The target is a Rieske 2Fe-2S domain-containing protein from Tenacibaculum. Its binding site consists mostly of loops, with a few strand residues among them, and is engaged by a 72-residue minibinder with an N-terminal loop and two helices.

Target sequence: MNAIIDLSLPEFSGLLVPGGESQNVIQGRNVFIFRTGASGYRAFDQQCPEQNCSSLMTFNGVEISCPCDDKKYNYLSGGAPLDGKGCNALLYFVTPISNNQLRISR

Starting binder: NPYPHSREMRRGIRRENERDFRDLTPELRKLQQRERELQQQQQQGARQQLQQVQYEIRLVQRLLRKYRRVLA

At the start, the binder's loop lies against target G78, C87 and N88. Helix 1 runs past target S77, R42, T36 and G37, while helix 2 covers target V17 to G19, V62, Y75 and L76. All structures and binding effects here are computed rather than measured, and may be mistaken. Each mutant is compared with the baseline, the best design so far, and only an improvement is carried forward.

## Mutant 1: Y67L

Y67L is predicted to weaken the interaction with the target. On helix 2, the tyrosine rests on target L76 and hydrogen-bonds to the backbone of target T36. Leucine keeps the nonpolar contact but has no hydroxyl, so the lost bond is the likely cost.

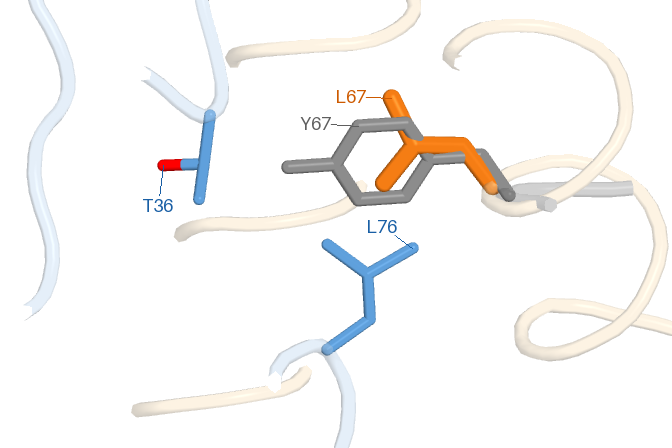
Y67L beside target T36 and L76, with the old side chain gray, the new one orange and target residues blue. The close-ups each come from a single predicted structure, whose polar contacts are dashed; some don't hold up in repeat predictions, and the text doesn't count them.

## Mutant 2: K66G

K66G seems to enhance predicted affinity, and the mutant becomes the baseline. The helix 2 lysine hydrogen-bonds to target Y75 and the backbones of target G61 and V62, whereas glycine only grazes target L76. Elsewhere, binder I13 gains target L91, while binder L24 and L63 lose target P18 and L76, respectively. These contacts do not readily explain the gain; perhaps drawing lysine's charge out of water costs more than its bonds repay.

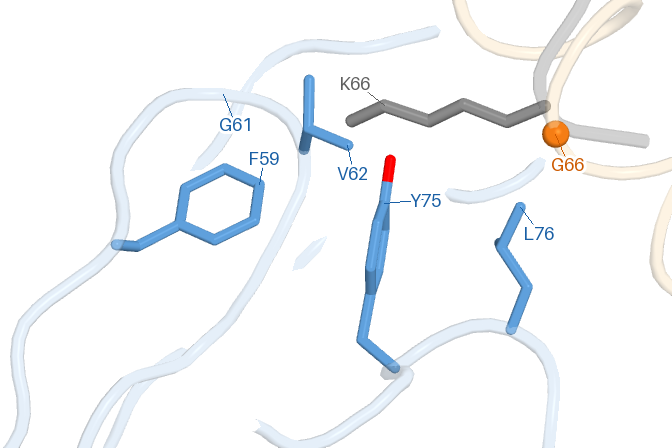
K66G with target G61, V62, Y75 and L76.

## Mutant 3: D20A

Given D20A, the mutant is expected to roughly equal the baseline in binding. The helix 1 aspartate hydrogen-bonds to target T36 and sits against T36 and G37, which alanine scarcely reaches. That bond may be worth little more than one to water.

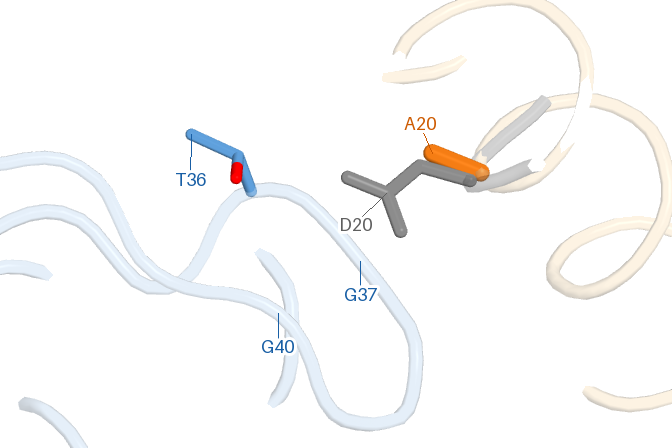
D20A with target T36, G37 and G40.

## Mutant 4: L63F

Taken on its own, L63F appears to disfavor binding in the model. The helix 2 leucine fits against target G19 and T36. Phenylalanine keeps both and adds target Y75 and L76, so contact gains do not explain the result. The rigid ring may fit this space poorly.

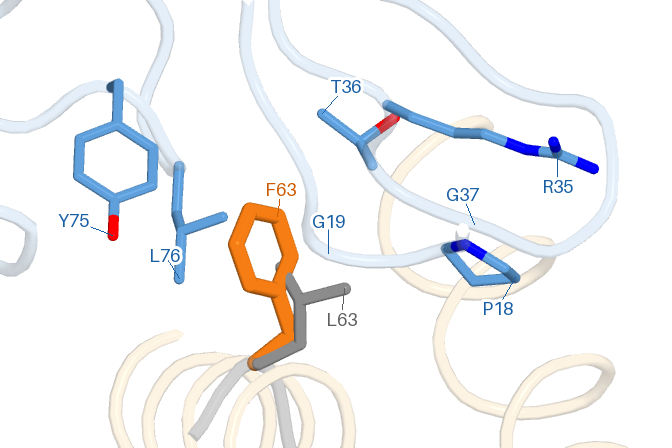
L63F with target G19, T36, Y75 and L76.

## Mutant 5: N1Q

N1Q is predicted to leave the interaction essentially alone. The binder's terminal asparagine has no lasting contact, and the longer glutamine merely brushes target Q51 and C87, consistent with a position outside the working interface.

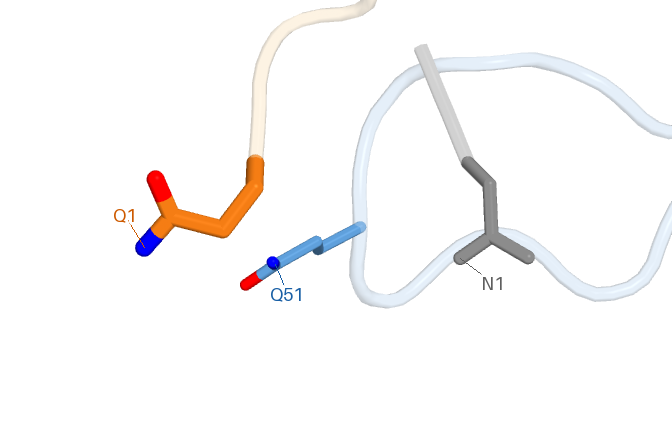
N1Q near target Q51, with the old binder laid onto the new pose.

## Mutant 6: G66L

G66L seems to leave computed affinity intact, so glycine stays. Leucine settles against target V62 and Y75, which glycine cannot reach, while binder M9 and I13 lose target F93 and L91, respectively. Since both uncharged residues perform alike, the earlier gain probably comes from removing lysine.

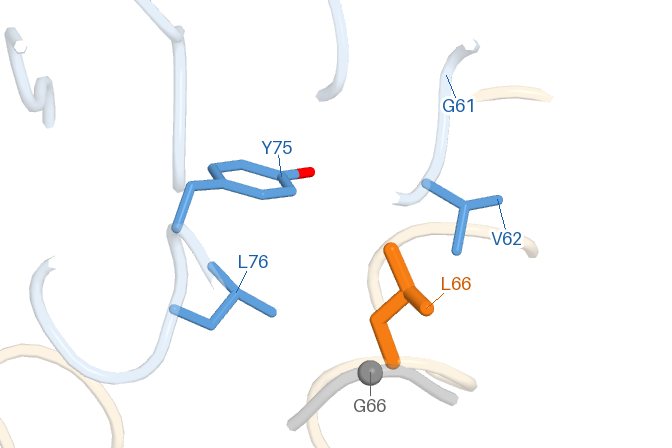
G66L with target G61, V62, Y75 and L76.

## Mutant 7: N17D

With N17D, binding is expected to fall short of the baseline. The helix 1 asparagine hydrogen-bonds to target R42 and the backbone of target L76. Aspartate forms a salt bridge with that arginine but loses the backbone bond. It lacks the amide's donor group, and charge pairing apparently does not compensate.

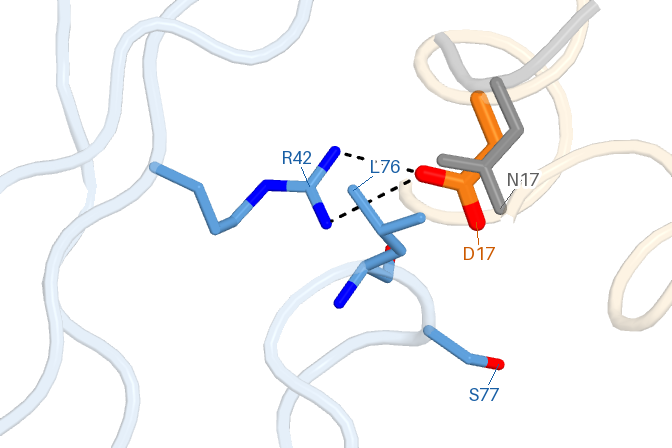
N17D with target R42, L76 and S77.

## Mutant 8: Y3Q

By itself, Y3Q appears neutral for predicted binding. The loop tyrosine only skims target N88 and R106. With glutamine, the binder backbone hydrogen-bonds to target N88, but binder I13 loses target L91, and the two changes may offset each other.

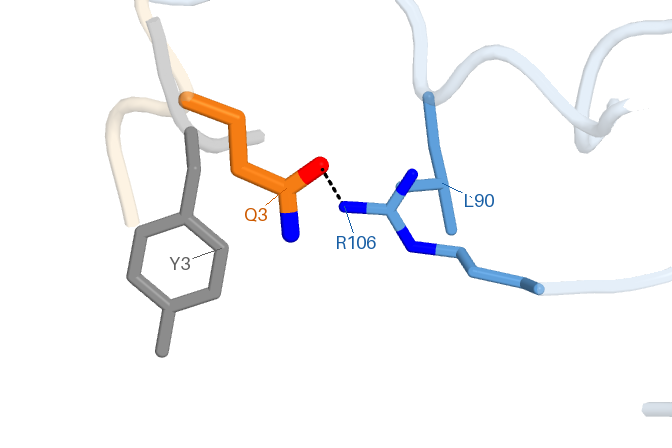
Y3Q with target L90 and R106.

## Mutant 9: P4H

P4H is predicted to strengthen the interaction and joins K66G in the baseline. Proline lightly touches target N88, and histidine is similarly peripheral near target G86 to N88. The gains lie next door: binder P2 meets target L90 and R106, and binder Y3 forms a backbone-to-backbone hydrogen bond with target N88, although binder I13 loses target L91. Removing proline's constraint plausibly lets the loop lie closer.

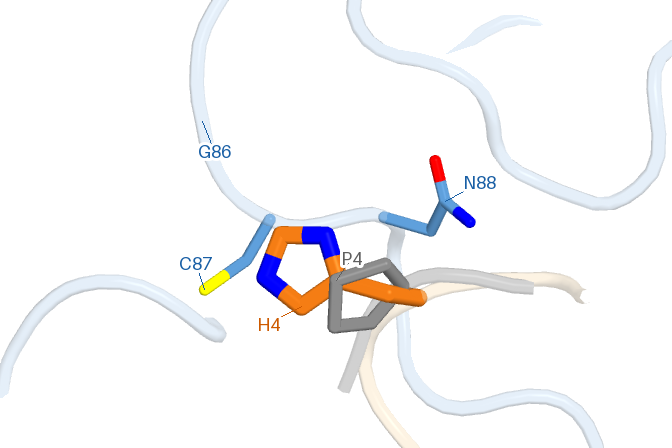
P4H with target G86, C87 and N88.

## Mutant 10: H4F

H4F seems to preserve modelled affinity, and histidine stays. Phenylalanine lies more fully on target G86 and C87, while binder P2 loses target R106. The tie suggests that the absence of proline matters more than histidine's polar ring.

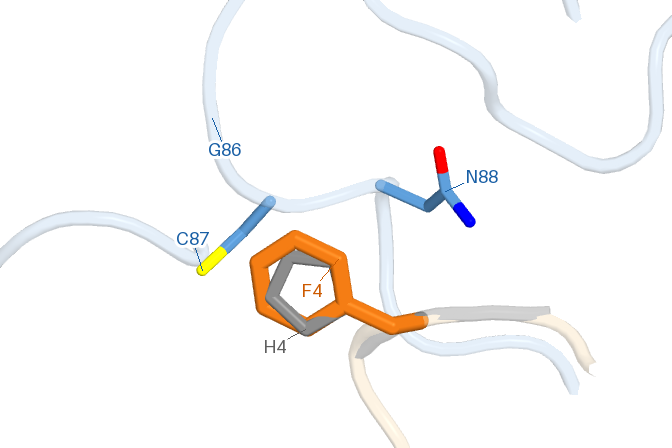
H4F with target G86, C87 and N88.

## Mutant 11: T25K

Given T25K, the mutant is expected to bind about as well as the baseline. Neither residue at this helix 1 position holds a target contact, so the added charge presumably faces solvent.

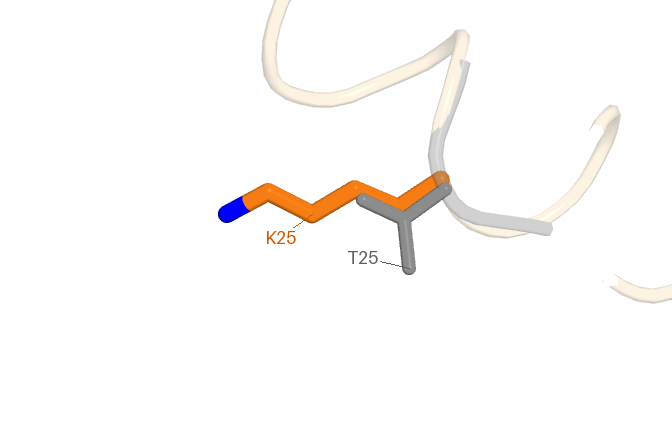
T25K, with no target residue close enough to be drawn.

## Mutant 12: L24S

On its own, L24S appears to strongly disfavor predicted binding. The helix 1 leucine covers target G37, which serine hardly reaches. Binder P2 and M9 also lose contacts, though binder V60 and L63 gain some. A glycine leaves its backbone open to nonpolar packing, for which serine is probably too small and polar.

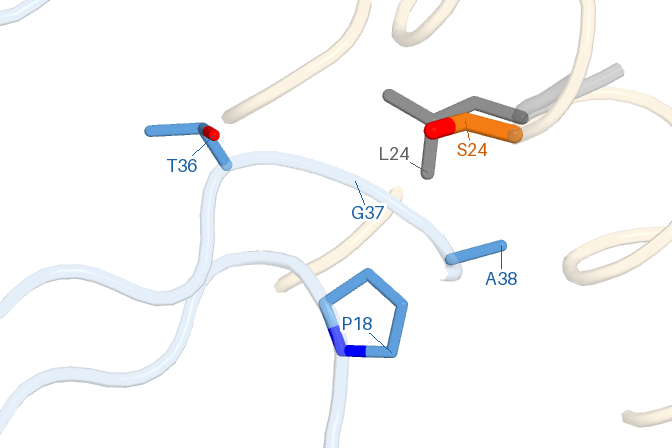
L24S with target P18, T36, G37 and A38.

## Mutant 13: L63F

L63F, now made alongside P4H, is predicted to weaken the interaction greatly. The ring again adds target Y75 and L76 to leucine's contacts with target G19 and T36. A loss in both backgrounds suggests that shape matters more here than extent of contact.

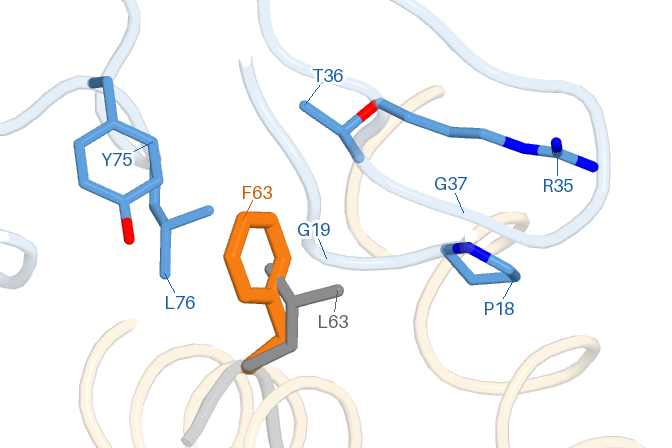
L63F among target G19, T36, Y75 and L76.

## Mutant 14: E16K

E16K seems to leave predicted affinity about unchanged. The helix 1 glutamate forms a salt bridge with target R42. Lysine brings a like charge near that arginine, but also lies along it and hydrogen-bonds to the backbone of target Y41. The new contacts may compensate, or the salt bridge may contribute little.

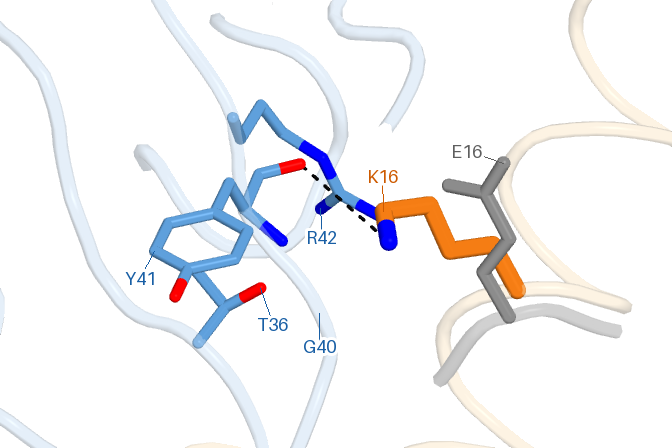
E16K with target Y41 and R42.

## Mutant 15: Y3L

With Y3L, binding is expected to stay near the baseline. The loop tyrosine now rests on target P49, C87 and L90. Leucine gives up only the first of these and keeps the backbone-mediated bonds to target N88, so the aromatic ring seems dispensable.

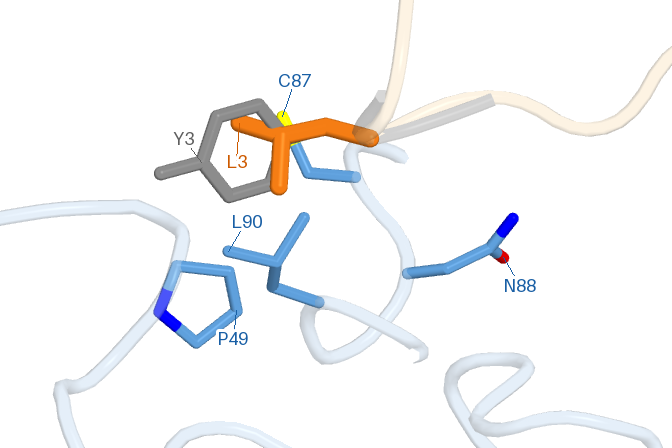
Y3L with target P49, C87, N88 and L90.

## Mutant 16: L24Y

Taken alone, L24Y appears to sharply disfavor modelled binding. Leucine contacts only target G37; tyrosine adds target P18 and T36 and hydrogen-bonds to the backbones of target G19, R35 and G37. However, target T36 loses its hydrogen bond with binder D20 and its packing with binder L63. The bulky ring may disturb how the helices sit.

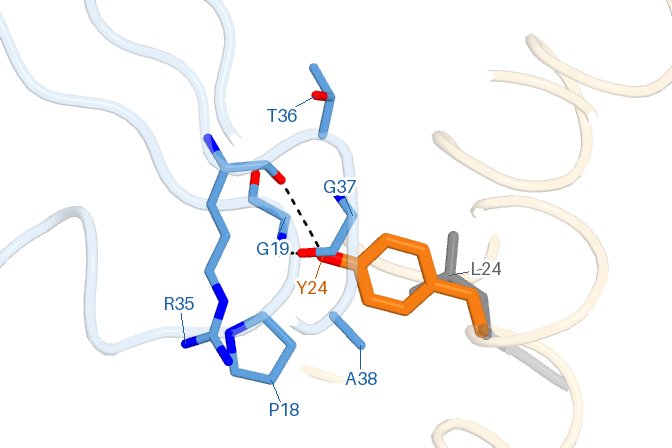
L24Y with target P18, G19, R35, T36 and G37.

## Mutant 17: N17Q

N17Q is predicted to have little effect on the interaction, and asparagine stays. Glutamine trades the hydrogen bond to target R42 for one to target S77 and keeps the bond to the target L76 backbone. Set beside N17D, this points to the backbone bond as the important one.

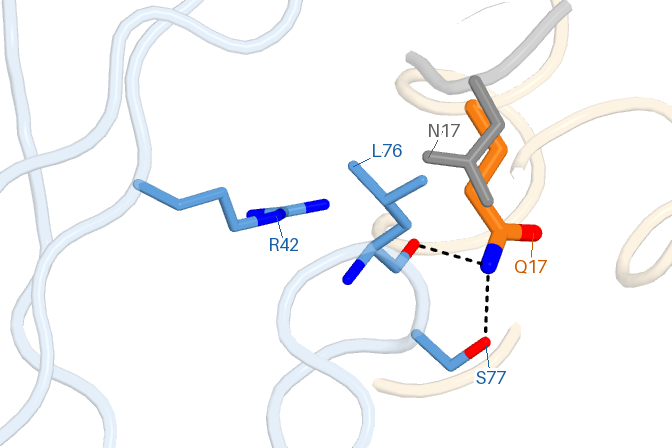
N17Q with target R42, L76 and S77.

## Best design and site preferences

The best design carries K66G and P4H. It is predicted to bind far better than the start, and its interface is modelled with confidence.

Final binder: NPYHHSREMRRGIRRENERDFRDLTPELRKLQQRERELQQQQQQGARQQLQQVQYEIRLVQRLLRGYRRVLA

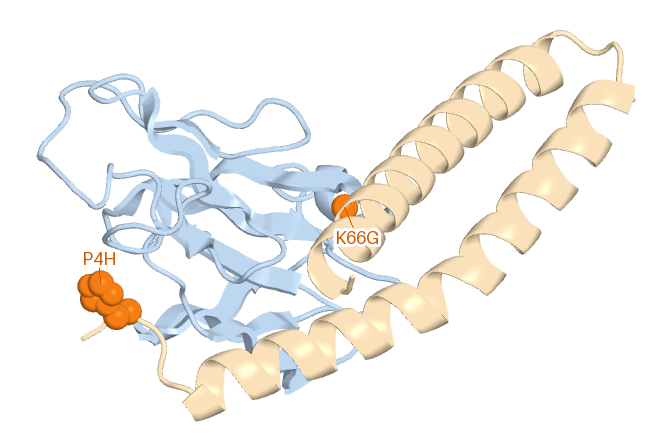
The final complex, with the target pale blue, the binder pale orange and side chains that differ from the start as orange spheres.

The predictions favor medium-sized aliphatic side chains over the target's glycines: binder L24 on target G37, and binder L63 on target G19 and T36. They also favor hydrogen bonds to the target's loop backbone, from an amide at binder position 17 to target L76 and from binder Y67 to target T36. The binder's loop does best without proline at position 4, where histidine or phenylalanine serves, and with the backbone of position 3 bonded to target N88. Binder position 66 accepts glycine or leucine, and positions 1, 3, 16, 20 and 25 tolerate the substitutions tried.

In the binder, the predictions argue against serine or tyrosine at 24, phenylalanine at 63, aspartate at 17, leucine at 67 and lysine at 66, even where these residues add contacts.